The binder covers a mostly helical surface of its target, a DUF6017 domain-containing protein from Eubacteriales. Aromatic and other nonpolar side chains line the middle of this surface, and a loop at one end offers backbone groups for hydrogen bonding. The binder, a 94-residue minibinder, meets it mainly with helices 1 and 4.

Target sequence: MNDTESLPFTSFRGSQKRESKRNDAERRSQYRELIMENISYDVLLLDLPYDKEIVEEILELIVDTVCTTKETVRISGDDKPAEVVRSRFLKLDSEHIRFVVSCMKENTTKIKNIRQYLLATLYNASLTMTSYYAALVQHDMAEGRI

Starting binder sequence: MSRSERLFKLLEKLMITFMGILAAIENDDEEYLEELQEKFKEQAEEFIEELEDDDDDIDEIVEYAEEIATSGNSETLQKFIKKAVKAILKVKSN

Structure prediction before any mutation:
């Protein structure tokens, strides 16, 4: 029936496009809520009151990256499989975000492409910070600090 | 500050300097890149001296640090950090 229907083509296509766009927005909203929980977004905004704009930009970049329909994500001139980047970005926590903010504040060079810089820094934090913090926790436990 | 605490802080500085190297590469800022590559090498030398370890693990850590400074390779940084934290955890209580 739908394939043979000759009714106003514009009306039919417009309706399907509008519903597909609505479904994409709902999926993005669900990921945004999940990522906000994973990074403790509301706590970050309270703890970093002078860095709210960059924290918000980091959140949206993570959501955009996780929600990509492309097969790859370009990071530091290299095309990474989107599924790998998505998996790593879904595991980011507040300590990763705090580290990235610290890196932004420590750099004195003018950043020409801030989204590419943040993408690279987030990806690298996902590679290195887990091992670093795991070791730091193990050390603090051995010292009796926690 | 304990020796292990100093080593962990040096590692944090190395990671921050590496992110600066990435920024300099992204900006095509050759002068800043050379400055940060030298800074990374100096911080790595300080880390290696603080470890005071002359076994094969030290040689590998030195090789990774030199490669990272010149290449900006993220996977090499990951290998470096994994080796470095294992080395710190072996440091005797000071």
């Amino acid at each position: 029936m739908n394939d043979t229907e000759s009714l106003p083509f514009t009306s039919f296509r417009g309706s399907q496009k509008r519903e597909s766009k609505r479904n994409d927005a709902e999926r993005r909203s669900q990921y945004r809520e999940l990522i906000m929980e994973n990074i403790s977004y509301d706590v970050l905004l309270l703890d970093l009151p002078y860095d709210k704009e960059i924290v918000e930009e980091i959140l949206e970049l993570i959501v955009d990256t996780v929600c990509t329909t492309k097969e790859t994500v370009r990071i530091s001139g290299d095309d990474k499989p989107a599924e790998v980047v998505r998996s790593r970005f879904l595991k980011l926590d507040s300590e990763h975000i705090r580290f990235v903010v610290s890196c932004m504040k420590e750099n004195t060079t003018k950043i020409k492409n801030i989204r590419q810089y943040l993408l690279a820094t987030l990806y690298n934090a996902s590679l290195t910070m887990t091992s670093y913090y795991a070791a730091l926790v193990q050390h603090d436990m051995a010292e009796g600090r926690i | 500050m304990s020796r292990s605490e100093r080593l962990f802080k040096l590692l944090e500085k190395l990671m921050i300097t590496f992110m600066g190297i990435l920024a300099a590469i992204e900006n095509d800022d050759e002068e800043y890149l050379e400055e940060l590559q030298e800074k990374f090498k100096e911080q790595a030398e300080e880390f290696i001296e603080e470890l005071e370890d002359d076994d094969d693990d030290i040689d590998e850590i030195v090789e990774y640090a030199e490669e990272i400074a010149t290449s900006g390779n993220s996977e090499t940084l990951q290998k470096f950090i994994k080796k470095a934290v294992k080395a710190i955890l072996k440091v005797k209580s000071n």

Nothing here is measured in a laboratory; structures and outcomes alike are computed. Each candidate makes substitutions in the working design, the best binder so far, and replaces it only by ranking higher.

## Position 5

What happens when Glu5, early in helix 1, changes to Asp?

Predicted binding is essentially unchanged, and Glu5 stays. The shorter acid keeps the salt bridge to target Arg145, trading close packing there for a hydrogen bond to His139. Either acid seems to suit this spot.

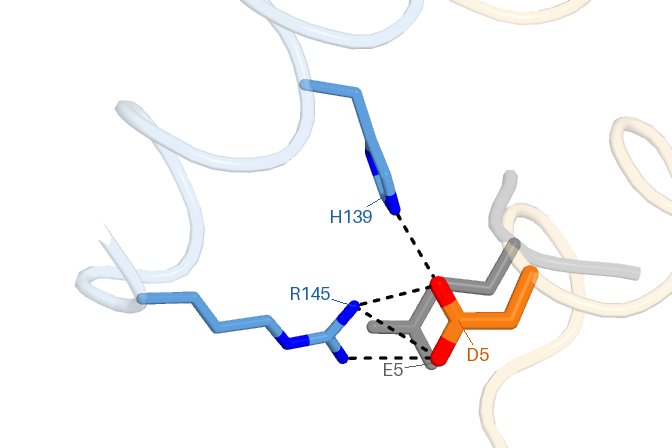
Glu5 to Asp, with the old side chain in gray, the new one in orange, and target His139 and Arg145 in blue. Only one of the repeated predictions is pictured each time, with dashes for its possible hydrogen bonds; the text follows the consensus of the predictions, so the two can differ.

## Position 11

How does Leu11 to Trp, in helix 1, fare?

It ranks far lower. Both side chains touch target Tyr132, but binder Phe8 loses its hydrogen bond to that residue, and binder Met15 shifts from target Met129 and Tyr132 to Thr128. The bulky indole probably disturbs its neighbors' fit.

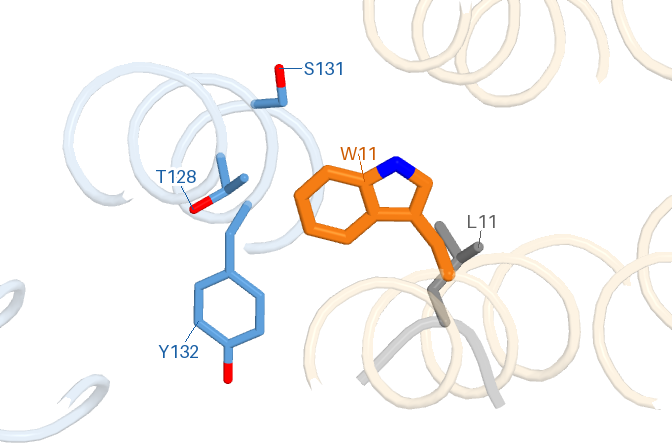
Leu11 to Trp, beside target Thr128, Ser131 and Tyr132.

## Position 26

What does Glu26 to Asn do near the end of helix 1?

It is predicted to be helpful, and Asn26 joins the working design. Glutamate only grazes target Gln116, whereas asparagine rests against Tyr117. Elsewhere, binder Phe18 reaches target Asn124 and binder Glu75 hydrogen-bonds to target Tyr123. A shorter, neutral side chain may let the helix settle closer.

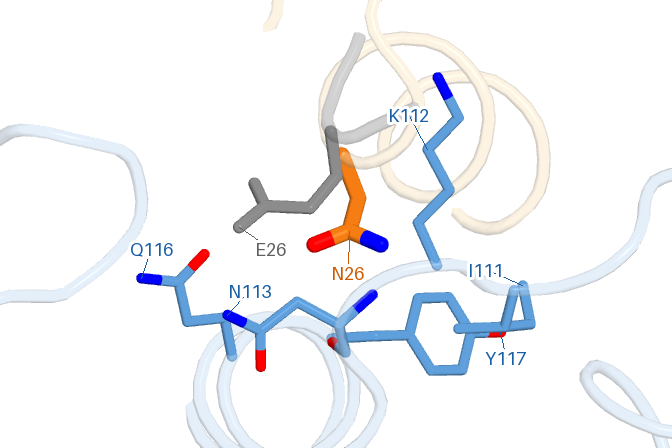
Glu26 to Asn, near target Asn113, Gln116 and Tyr117.

## Positions 12 and 27

What about Glu12 to Tyr with Asn27 to Trp, both in helix 1?

The candidate ranks about the same, so neither is kept. Tyr12 lies against target Phe99 and Tyr132, where glutamate makes little contact. Trp27 gives up hydrogen bonds to the target loop at Lys110 and Lys112 but leans on Ile111, Lys112 and Tyr117. New packing may offset the lost polar contacts.

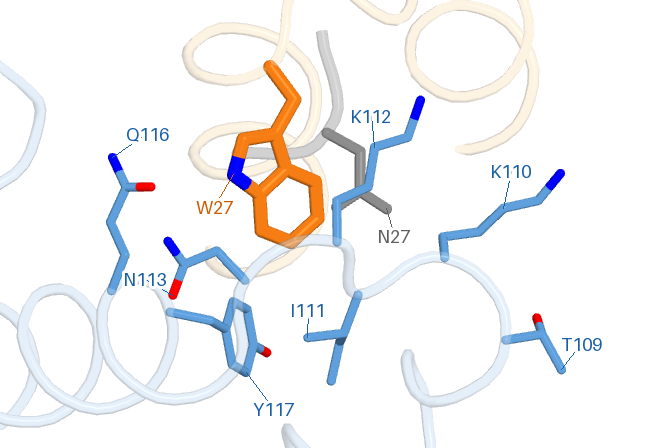
Asn27 to Trp, with target Thr109 through Asn113, Gln116 and Tyr117.

## Positions 19 and 92

Where do Met19 to Ser in helix 1 and Lys92 to Ala in helix 4 lead?

Predicted binding is improved, and both substitutions are carried forward. Methionine touches target Phe99, Cys103, Thr121 and Asn124, while serine keeps only Cys103. Ala92 just brushes target His139, and lysine has no steady partner. The contacts do not explain the gain, though relief of crowding at position 19 is possible.

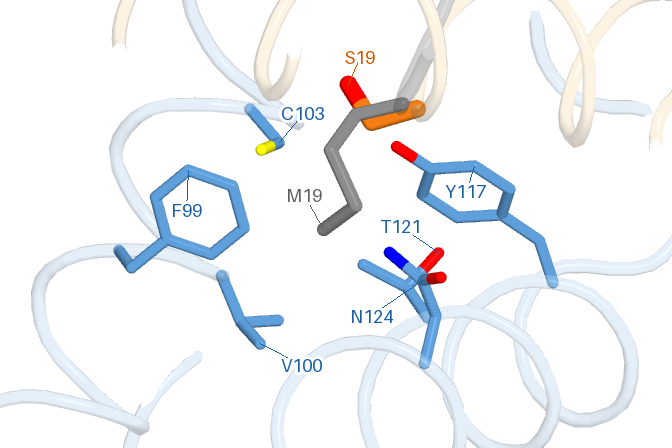
Met19 to Ser, facing target Phe99, Cys103, Thr121 and Asn124.

## Positions 4 and 85

How do Ser4 to Val in helix 1 and Val85 to Asn in helix 4 work out?

Together they are expected to hurt badly. Val4 still touches target His139 but cannot make serine's hydrogen bond. Asn85 stays against target Ala135 and bonds to the backbone of Ser131, while binder Leu89 loses Ala135. Burying an amide may cost more than its bond returns, but either substitution could be responsible.

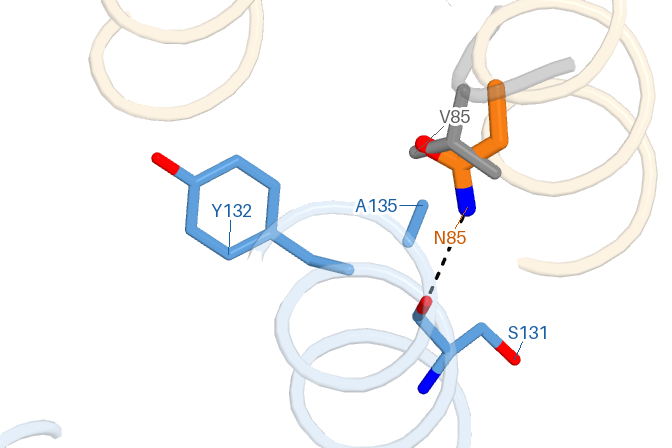
Val85 to Asn, beside target Ser131, Tyr132 and Ala135.

## Positions 5 and 22

What if Glu5 to Asp comes with Leu22 to Phe, also in helix 1?

This is expected to be a weaker binder. Asp5 retains the salt bridge to target Arg145. Phe22 leaves leucine's partner, target Asn124, for target Ser76 and Ala120, and binder Asn26 and Asn27 lose hydrogen bonds to the target loop. Since Asp5 alone looks harmless in the starting design, the larger ring is the likelier cause.

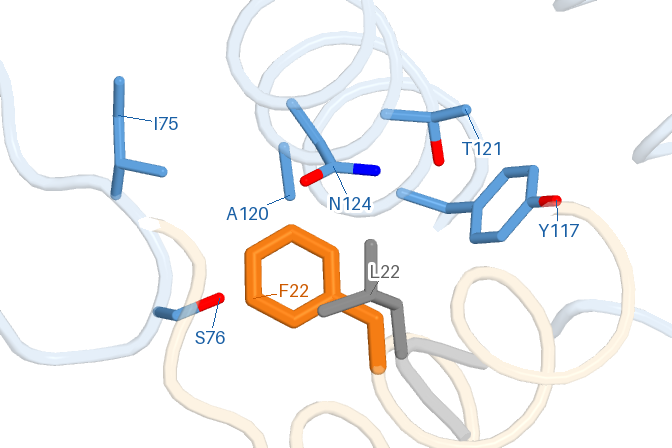
Leu22 to Phe, among target Ser76, Ala120 and Asn124.

## Position 8

Does Phe8 to Tyr, in helix 1, make a difference?

Yes, predicted binding is greatly reduced. The ring keeps its contacts with target Tyr132, Ala135, Leu136 and His139, and tyrosine adds a hydrogen bond to the Ala135 backbone, while binder Leu89 loses touch with Ala135. These small shifts hardly explain the drop; the hydroxyl may be costly to bury.

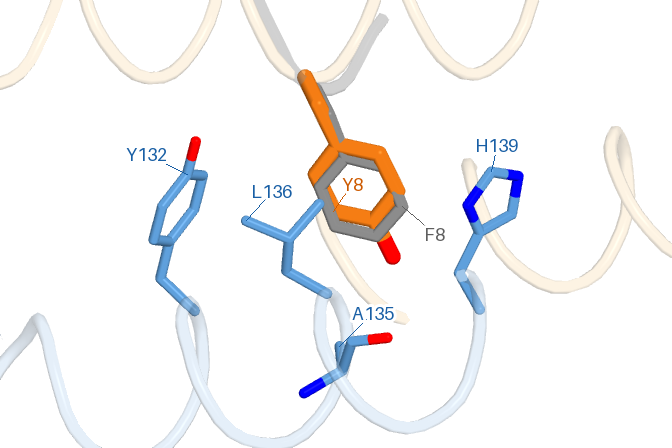
Phe8 to Tyr, with target Tyr132, Ala135, Leu136 and His139.

## A charge at position 8

And what of Phe8 to Glu?

That candidate ranks far lower. The backbone hydrogen bond to target Tyr132 survives, but of the ring's packing partners only Leu136 remains, and binder Ser4 lets go of target His139. A carboxylate appears poorly suited to this largely nonpolar site.

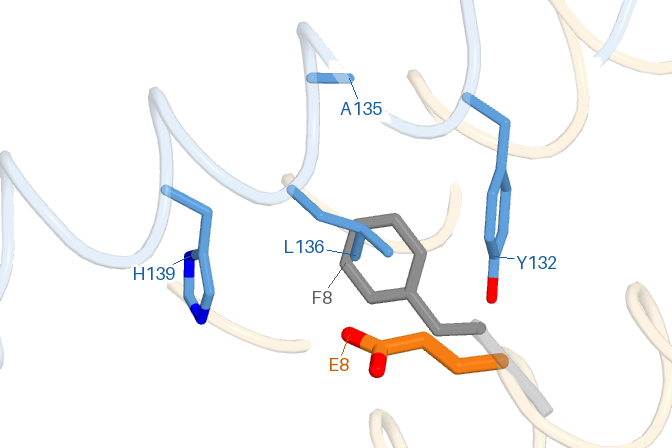
Phe8 to Glu, facing target Tyr132, Ala135, Leu136 and His139.

## Position 78

What is the effect of Gln78 to Leu, in helix 4?

It is predicted to be harmful. Leucine keeps contact with target Leu127 and adds Thr128, but forfeits glutamine's hydrogen bond to the Leu127 backbone. That bond seems worth more than the extra packing.

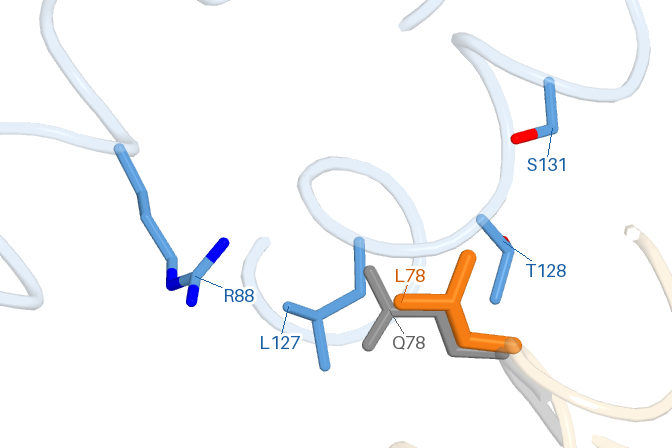
Gln78 to Leu, near target Arg88, Leu127, Thr128 and Ser131.

## Positions 5 and 74

How does Glu5 to Tyr fare alongside Ser74 to Asn in helix 4?

The pair ranks lower. Tyr5 touches target His139 and hydrogen-bonds to Asp140 and Arg145, but the salt bridge is gone. Asn74 loses serine's hydrogen bond to target Asn124 and only skims the surface. Either loss could outweigh the new contacts.

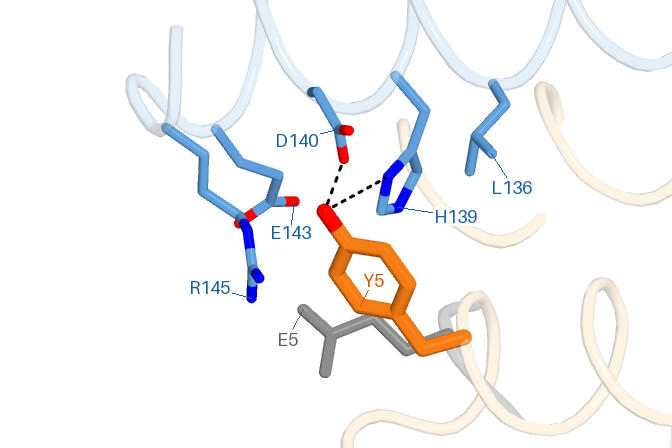
Glu5 to Tyr, beside target His139, Asp140 and Arg145.

## Positions 8 and 26

What follows from Phe8 to Asn with Asn26 to Leu?

The result is expected to be a much weaker binder. Asn8 scarcely reaches the target residues that surround phenylalanine. Leu26 lies against target Gln116 and Tyr117 but lacks the hydrogen bond to the Asn113 backbone that Asn26 makes in the working design. Both losses may contribute.

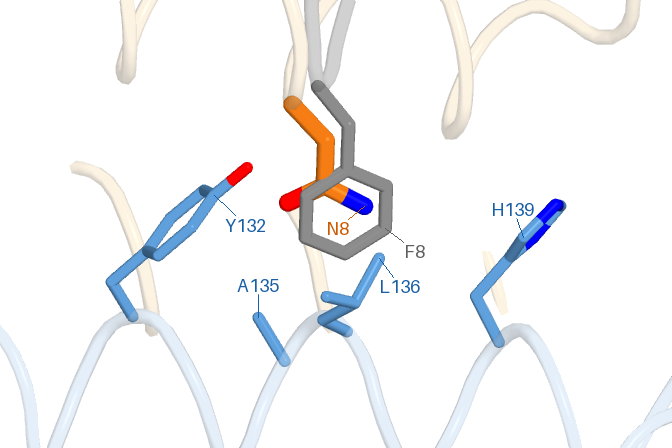
Phe8 to Asn, with target Tyr132, Ala135, Leu136 and His139.

## Positions 16 and 77

What comes of Ile16 to Asp in helix 1 with Leu77 to Ile in helix 4?

Predicted binding is sharply reduced, and the binder cannot be placed reliably, so its new contacts are unknown. In the working design, Ile16 touches target Glu106 and Leu77 touches target Thr128. Aspartate might repel Glu106, and isoleucine's branching might fit the helix less well.

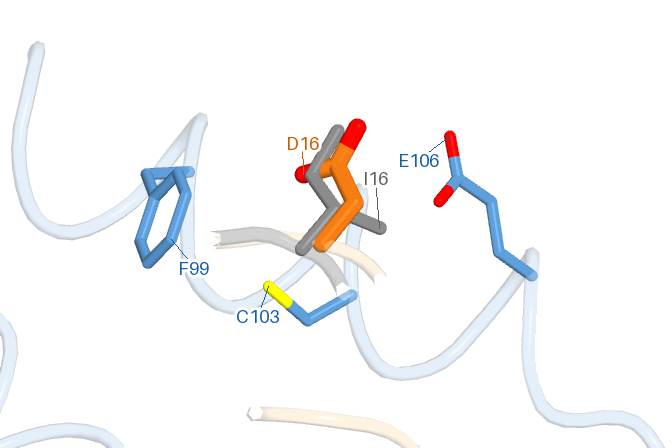
Ile16 to Asp, with target Phe99, Cys103 and Glu106.

## Positions 19 and 26

What if Ser19 to Met and Asn26 to Glu restore the starting residues?

The candidate ranks far lower. Met19 regains its broad contact with target Phe99, Thr121 and Asn124, while Glu26 exchanges target Asn113 and Tyr117 for Gln116. Only Ala92 now differs from the start, so it is unlikely to explain the earlier gains alone.

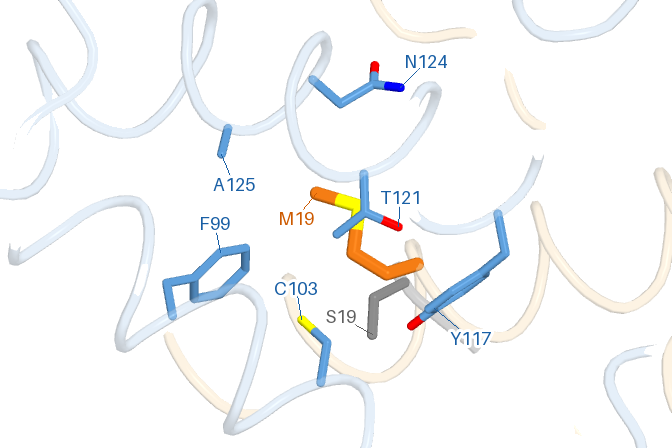
Ser19 to Met, facing target Phe99, Cys103, Thr121 and Asn124.

## Positions 8 and 85

How do the nonpolar substitutions Phe8 to Leu and Val85 to Ile turn out?

They are expected to hurt. Leu8 keeps target Leu136 and His139 but loses the ring's packing against Tyr132 and Ala135. Ile85 touches target Ser131 as well as Ala135, which binder Leu89 no longer reaches. Leucine may underfill its site, though the two effects cannot be separated.

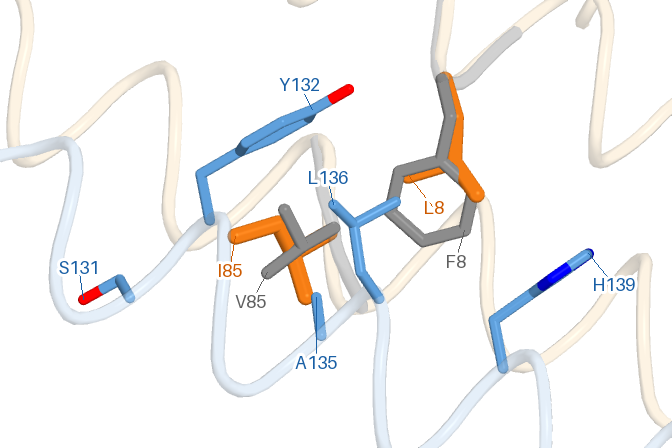
Phe8 to Leu and Val85 to Ile, along target Ser131, Tyr132, Ala135, Leu136 and His139.

## Positions 8 and 27

What happens with Phe8 to Asp and Asn27 to Leu?

The pair is predicted to be very harmful, and no trustworthy arrangement of the complex emerges. Aspartate removes the ring that sits between target Tyr132 and His139, and leucine's side chain cannot hydrogen-bond to the target loop. Both ends of helix 1 plausibly suffer.

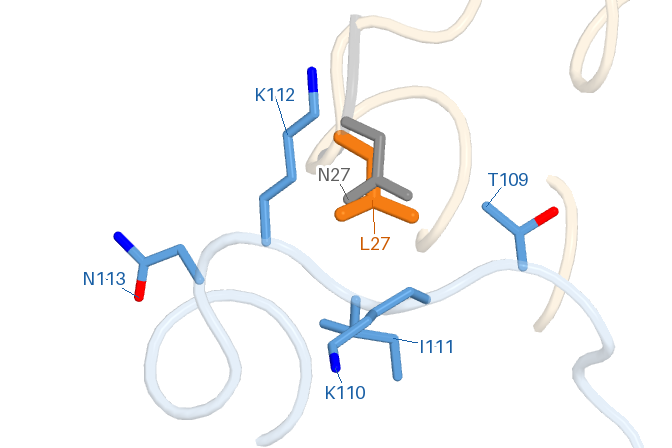
Asn27 to Leu, laid onto the working design's pose beside target Thr109 through Asn113.

## Positions 4 and 27

Where does Ser4 to Leu with Asn27 to Asp rank?

It ranks far below the working design. Leu4 touches target His139 without serine's hydrogen bond. Asp27 bonds to the target backbone at Lys112 and Asn113 instead of Lys110 and Lys112, and binder Asn26 loses its own bond to Asn113. Either disturbance could account for the drop.

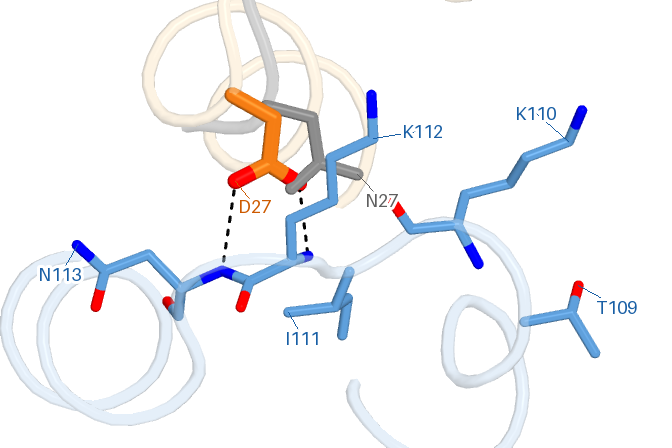
Asn27 to Asp, beside target Lys110, Lys112 and Asn113.

## The resulting design

The best design carries Met19 to Ser, Glu26 to Asn and Lys92 to Ala. It ranks far higher than the start, and its interface is predicted with confidence.

Final binder sequence: MSRSERLFKLLEKLMITFSGILAAINNDDEEYLEELQEKFKEQAEEFIEELEDDDDDIDEIVEYAEEIATSGNSETLQKFIKKAVKAILKVASN

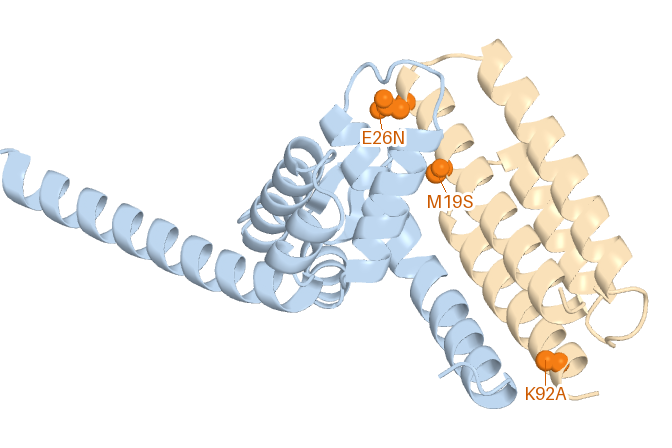
The whole complex, with the target in pale blue, the binder in pale orange, and binder Ser19, Asn26 and Ala92 as orange spheres.

## What does this target want from a binder?

The predictions most clearly favor phenylalanine at binder position 8, set against target Tyr132, Ala135, Leu136 and His139. Tyrosine or glutamate alone ranks far lower, and every paired replacement also falls behind. Nearby, they favor modest nonpolar side chains: leucine over tryptophan at 11 and, judging only from paired substitutions, valine at 85.

Farther along helix 1, they favor small Ser19 together with neutral Asn26, which meets target Tyr117 and the Asn113 backbone. Binder Asn27 bonds to the same loop, although tryptophan there is tolerated alongside Tyr12. Binder Ile16, Leu22 and Leu77 seem best retained, though none is changed alone.

Among the other polar positions, the predictions favor Gln78 for the target's Leu127 backbone and accept either acid at 5 for target Arg145. Less certainly, they favor serines at 4 and 74 for target His139 and Asn124. They disfavor polar groups at 8, extra bulk at 11 and probably 22, and possibly an acid facing target Glu106. Added contact alone is a poor guide, since several candidates that touch more of the target at a substituted position rank lower.